# Refining an antibody against copper resistance protein CopC

The target is copper resistance protein CopC from a Gammaproteobacteria bacterium: MKSKSFLRFPAVLATLIVSLAAYAHTPLKTSSPAADSTVAQASAIEVEFNGPVRLVRLQVMQGEVEIPTEFSMNPEPVAAYRIDAPDIPAGKITVEWAAIGADGHTLTDTFSFTVDPNAAATAGN

The starting antibody Fv, numbered sequentially along each chain: VH: EVQLVESGGGLVQPGRSLRLSCAASGFTFSNNNMHWVRQAPGKGLEWVSGISSSGSSTDYADSVKGRFTISRDNAKNSLYLQMNSLRAEDTALYYCAKGPNTLSISYKGLDYWGQGTLVTVSS VL: DIQMTQSPSSLSASVGDRVTITCRASQSVLRFVNWFQHKPGKAPKLLIYGASRLQSGVPSRFSGSGSGTDFTLTISSLQPEDFATYYCQQDLSQLLVTFGQGTKLEIK

All structures and binding effects here are computed rather than measured, and may be mistaken.

## The CDR3 loops

The first variant combines heavy-chain I105Y/Y107R with light-chain Q94T. Originally, Ile105 rests against CopC Pro68 and Tyr107 against CopC Gln59, while Gln94 hydrogen-bonds to the target's Val56 backbone and touches its Arg57 and Met73.

The combination is predicted to impair binding, so the parent sequence, meaning the best design so far, stays unchanged. Tyr105 reaches CopC Glu66 as well as Pro68, but Arg107 only grazes CopC Phe71, and Thr94 keeps just the Arg57 contact. These losses may outweigh the gain, though no single replacement can be blamed.

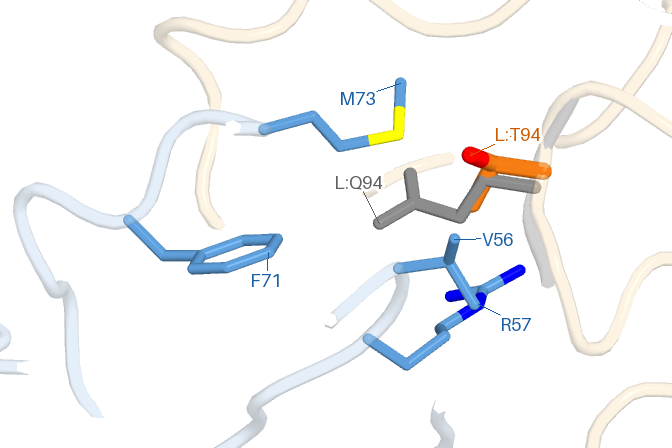
Light-chain Q94T, with the old side chain gray, the new one orange, and CopC Val56, Arg57, Phe71 and Met73 blue. Only one of the repeated predictions is pictured each time, with dashes for its possible hydrogen bonds; a bond that most other predictions lack is treated as absent in the text.

Light-chain L92F changes a leucine whose backbone hydrogen-bonds to CopC Arg57 and whose side chain lies against the target's Ala98, Thr106 and Thr108. It is predicted to impair binding severely and is discarded. No reliable binding pose emerges, so contacts cannot explain the result; the rigid ring may be too bulky here.

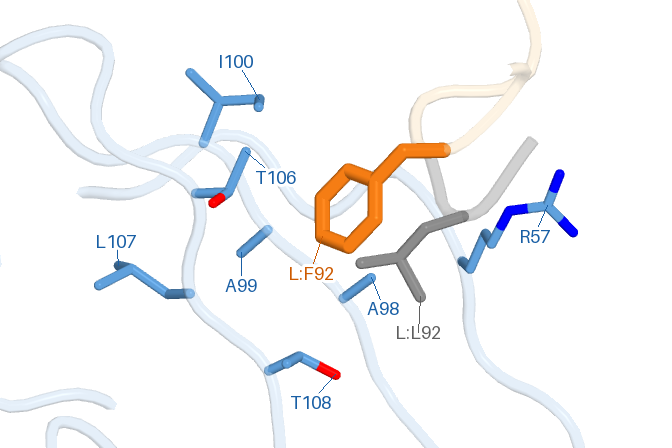
Light-chain L92F beside CopC Arg57, Ala98, Thr106 and Thr108.

Next door, light-chain S93N replaces a serine touching CopC Val56. Predicted binding is essentially unchanged, and serine stays. Asparagine meets the same valine, apparently gaining nothing from its amide, while heavy-chain Tyr107 loses contact with CopC Gln59.

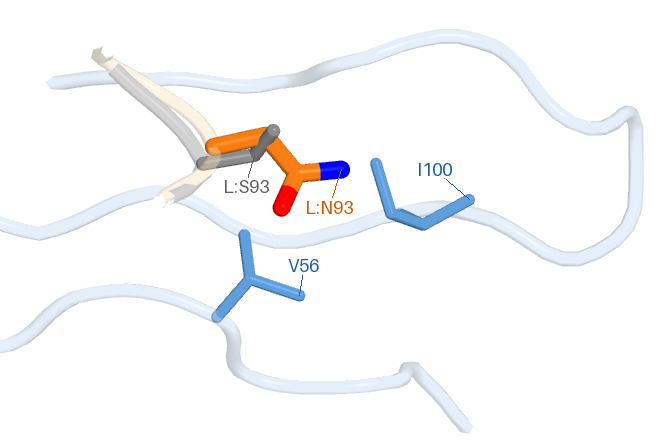
Light-chain S93N with CopC Val56 and Ile100.

## Heavy-chain CDR2

Heavy-chain S57I alters a serine that only brushes CopC Met73, Asn74 and Pro75. This replacement is predicted to improve binding and enters the parent sequence. Isoleucine settles against Met73 and Pro75, although light-chain Gln94 gives up its own Met73 contact. A larger, nonpolar side chain probably suits this hydrophobic stretch of target loop better than a small hydroxyl does.

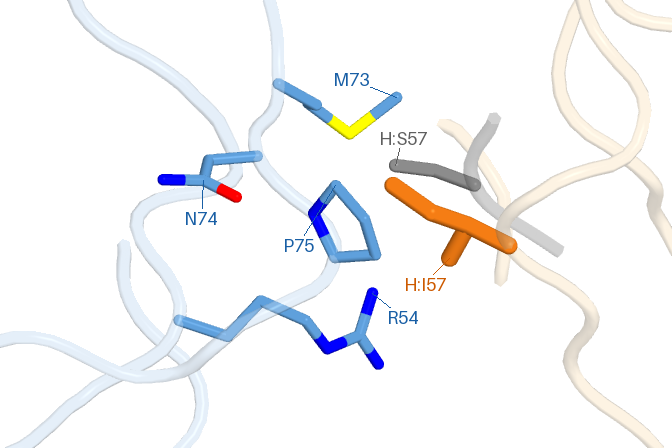
Heavy-chain S57I with CopC Met73, Asn74 and Pro75.

In heavy-chain D59V, valine replaces an aspartate that forms a salt bridge with CopC Arg54. The variant leaves predicted binding about level and is not kept. Val59 hardly reaches CopC Ile100, while heavy-chain Ser56 picks up contact with CopC Pro75. Either that packing compensates, or the aspartate's bridge contributes little overall.

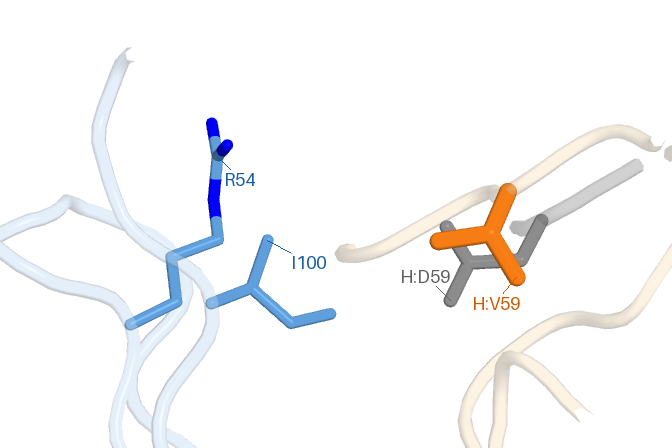
Heavy-chain D59V with CopC Arg54 and Ile100.

Heavy-chain D59E exchanges the same partner of CopC Arg54 for a longer acid. Binding is predicted to improve, and Glu59 joins Ile57 in the parent sequence. The salt bridge persists, and light-chain Gln94 regains CopC Met73. Glutamate's extra methylene may let the charges meet in better geometry, which would explain why it helps although aspartate does no better than valine.

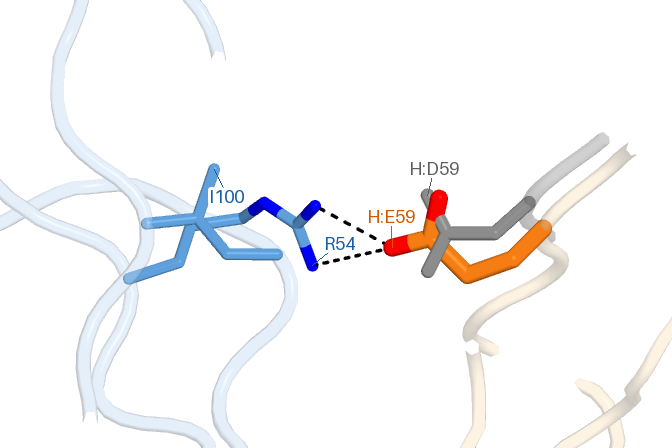
Heavy-chain D59E with CopC Arg54 and Ile100.

## Light-chain CDR1 and its surroundings

Light-chain F32I replaces a ring lying across CopC Arg57, Gln59 and Glu96. The change is predicted to impair binding, so phenylalanine remains. Isoleucine touches only Arg57; light-chain Leu30 also loses its packing against CopC Thr110, as does light-chain Arg31 against Glu96. The flat ring seems both to span the target's strands and to support its neighbours.

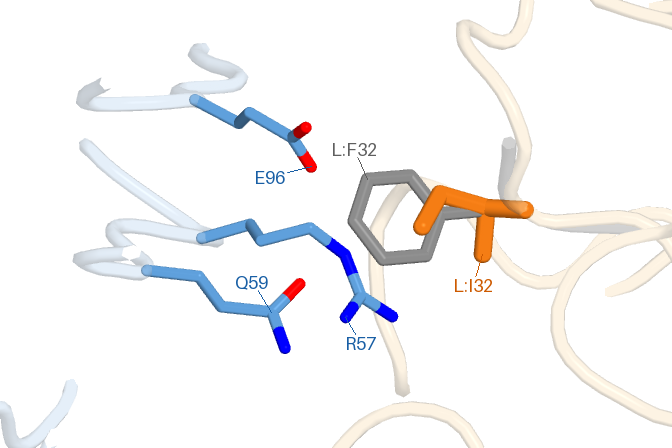
Light-chain F32I with CopC Arg57, Gln59 and Glu96.

The next variant joins heavy-chain E59S to light-chain F32L/R53K. In the parent sequence, Glu59 pairs with CopC Arg54, Phe32 covers the patch just described, and Arg53 holds CopC Glu64 through packing, a salt bridge and a hydrogen bond to its backbone.

Together they are predicted to impair binding greatly, and none is retained. Ser59 has no lasting target contact, Leu32 reaches only CopC Arg57, and Lys53 scarcely meets Glu64 despite keeping the positive charge. Light-chain Leu30 and Arg31 lose packing too. The cost probably accumulates across sites, but their shares cannot be separated.

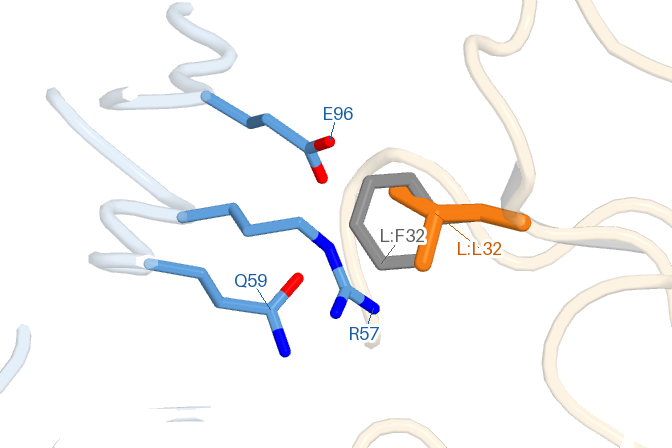
Light-chain F32L with CopC Arg57, Gln59 and Glu96.

Light-chain R31D reverses the charge of an arginine that forms salt bridges with CopC Glu64 and Glu96. Predicted binding is sharply impaired, and the parent sequence stands. The antibody adopts a different pose, with Asp31 paired to CopC Arg57. Repulsion from the target's glutamates plausibly drives the shift, and the new bridge does not appear to make up for it.

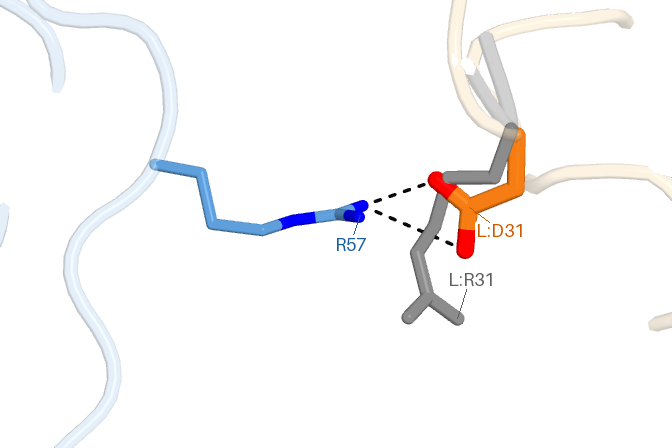
Light-chain R31D near CopC Arg57, with the previous antibody superimposed on the new pose.

Light-chain Q27T changes a glutamine hydrogen-bonded to the backbone of CopC Thr106. This is predicted to impair binding and is dropped. Threonine makes no stable target contact, probably because it is too short. Light-chain Leu30 also slips off CopC Glu96 and Thr110, and heavy-chain Ser106 loses its backbone hydrogen bond to CopC Glu66.

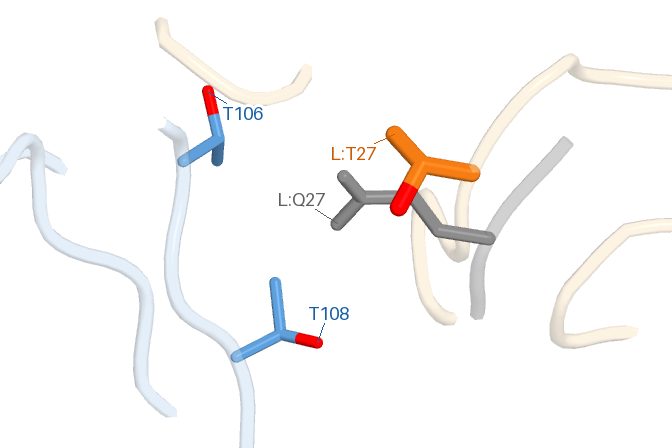
Light-chain Q27T with CopC Thr106 and Thr108.

Light-chain S28T adds a methyl group to a residue that just skims CopC Thr108. No appreciable change in binding is predicted, so serine is kept. Threonine's contact is equally faint, suggesting that this position is too peripheral for such a small change to matter.

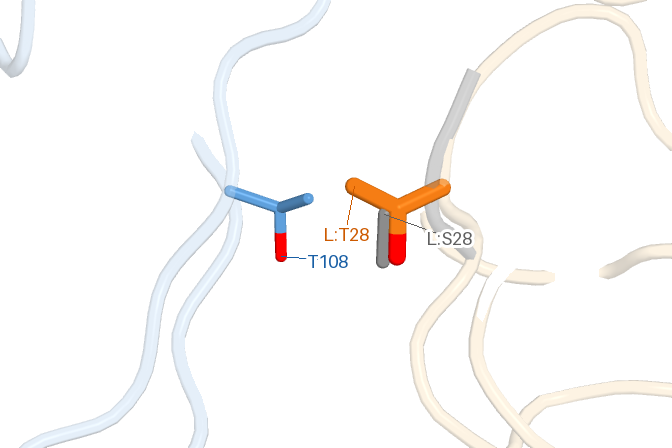
Light-chain S28T with CopC Thr108.

## The CDR3 loops and their neighbours

Heavy-chain S106G removes the side chain of a serine whose backbone hydrogen-bonds to CopC Glu66. Predicted binding holds steady, and the parent sequence is unchanged. Glycine makes the same bond, which likely explains the tolerance: a main-chain contact need not depend on the side chain.

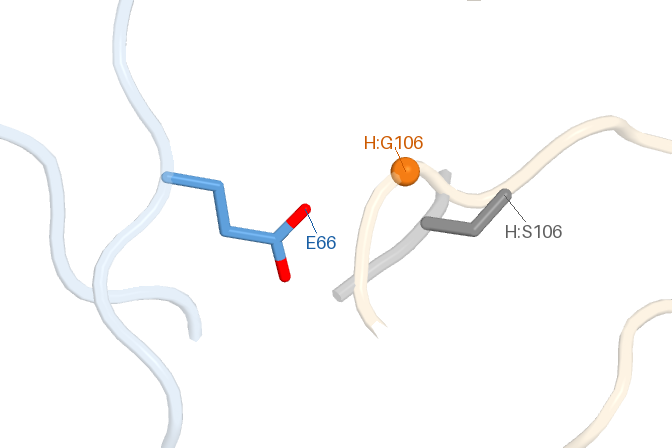
Heavy-chain S106G with CopC Glu66.

Another variant combines heavy-chain I105S with light-chain F32Y/Q94P. Beforehand, Ile105 touches CopC Glu66 and Pro68, and Phe32 covers CopC Arg57, Gln59 and Glu96. Gln94 bonds to the target's Val56 backbone and lies against its Arg57 and Met73.

The set is predicted to improve binding, and all three replacements pass into the parent sequence. Tyr32 packs against CopC Arg57 and Glu96 and adds a hydrogen bond to the latter. Pro94 fits against CopC Val56, Arg57 and Met73, while Ser105 merely brushes Glu66. Elsewhere, light-chain Arg31 gains contact with CopC Met61 but loses its bridge to Glu64, and light-chain Asp91 loses its bridge to CopC Arg57. The tyrosine hydroxyl and a proline-stiffened loop may outweigh these losses, but neither is tested alone.

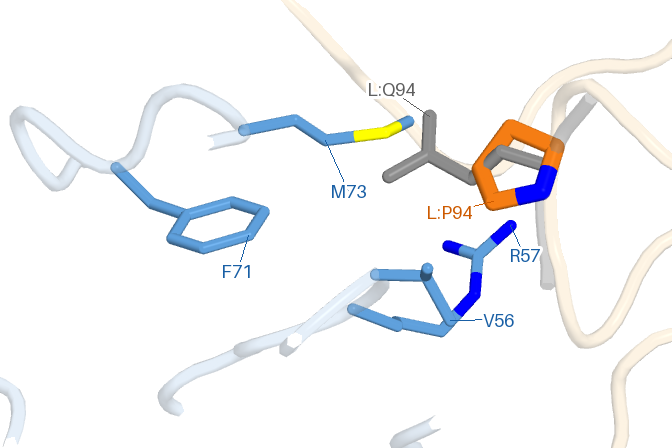
Light-chain Q94P with CopC Val56, Arg57, Phe71 and Met73.

Light-chain L92Y returns to the leucine that sits against CopC Ala98, Thr106 and Thr108 and bonds through its backbone to Arg57. The replacement is predicted to impair binding heavily and is rejected. Tyrosine keeps the backbone bond and adds hydrogen bonds to the backbones of CopC Trp97 and Asp109. However, it leaves Thr106, as does light-chain Gln27, and light-chain Leu30 and heavy-chain Ile57 lose some packing. As with phenylalanine, the ring may be too large, gaining local contacts at the expense of the overall fit.

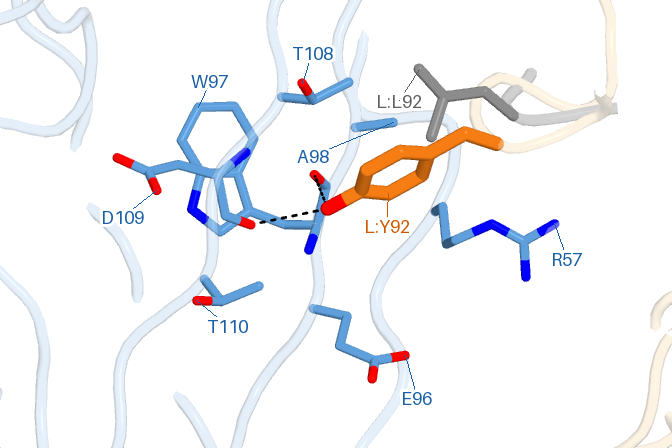
Light-chain L92Y with CopC Arg57, Trp97, Ala98, Thr108 and Asp109.

Heavy-chain E59Q/S106E is then paired with light-chain L92E. In the parent sequence, Glu59 bridges to CopC Arg54, Ser106 now only grazes CopC Glu66, and Leu92 occupies the same alanine and threonine patch.

This variant is predicted to impair binding markedly and is set aside. Gln59 touches CopC Ile100 instead of bridging, and Glu106 makes only marginal contact. Glu92 keeps its backbone bond and hydrogen-bonds to CopC Thr108, but abandons Ala98 and Thr106. Heavy-chain Ile57 also leaves CopC Met73 and Pro75, and light-chain Gln27 loses its hydrogen bond. Placing a charge in leucine's site and removing the salt bridge could both be costly, though the combination obscures each effect.

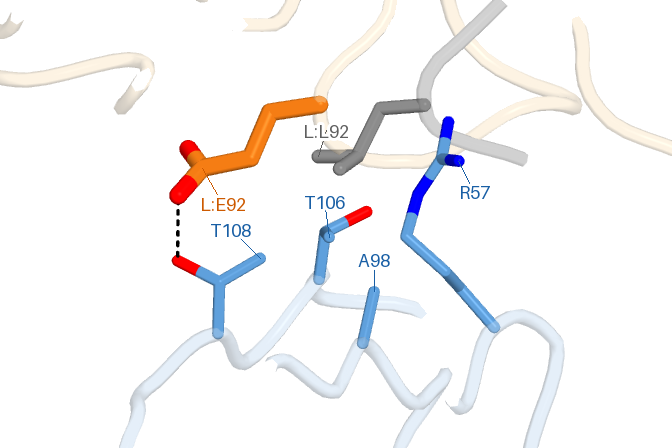
Light-chain L92E with CopC Arg57, Ala98, Thr106 and Thr108.

## The whole interface

The best design carries heavy-chain S57I/D59E/I105S and light-chain F32Y/Q94P, which together are predicted to improve binding greatly over the start, with a confidently modelled interface.

Its sequence is: VH: EVQLVESGGGLVQPGRSLRLSCAASGFTFSNNNMHWVRQAPGKGLEWVSGISSSGSITEYADSVKGRFTISRDNAKNSLYLQMNSLRAEDTALYYCAKGPNTLSSSYKGLDYWGQGTLVTVSS VL: DIQMTQSPSSLSASVGDRVTITCRASQSVLRYVNWFQHKPGKAPKLLIYGASRLQSGVPSRFSGSGSGTDFTLTISSLQPEDFATYYCQQDLSPLLVTFGQGTKLEIK

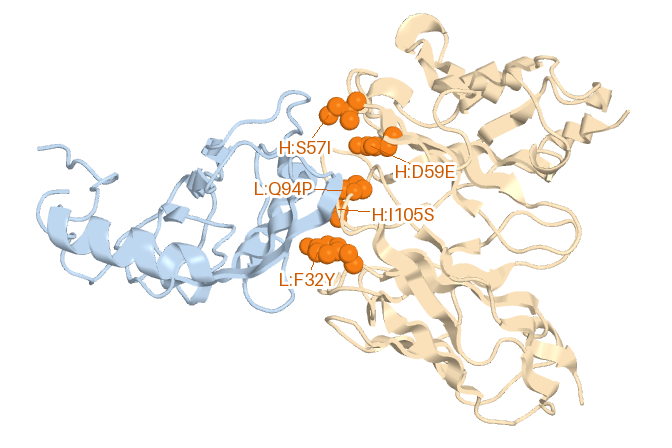
The final complex, with CopC pale blue, the antibody pale orange and side chains that differ from the start as orange spheres.

Against CopC's strands, the predictions favor an interface carried mainly by the light chain. It should keep leucine at 92, a long hydrogen-bonding glutamine at 27, a positive arginine at 31 facing CopC Glu96, and an aromatic ring at 32. Light-chain Tyr32 and Pro94 are supported as a set with heavy-chain Ser105. On the heavy chain, the predictions favor hydrophobic isoleucine at 57 against CopC Met73 and Pro75, and glutamate at 59 opposite CopC Arg54.

They argue against aromatic bulk at light-chain 92, an acid at 31, an aliphatic side chain at 32 and a shorter one at 27. The modest replacements at light-chain 28 and 93 and heavy-chain 106 make little predicted difference.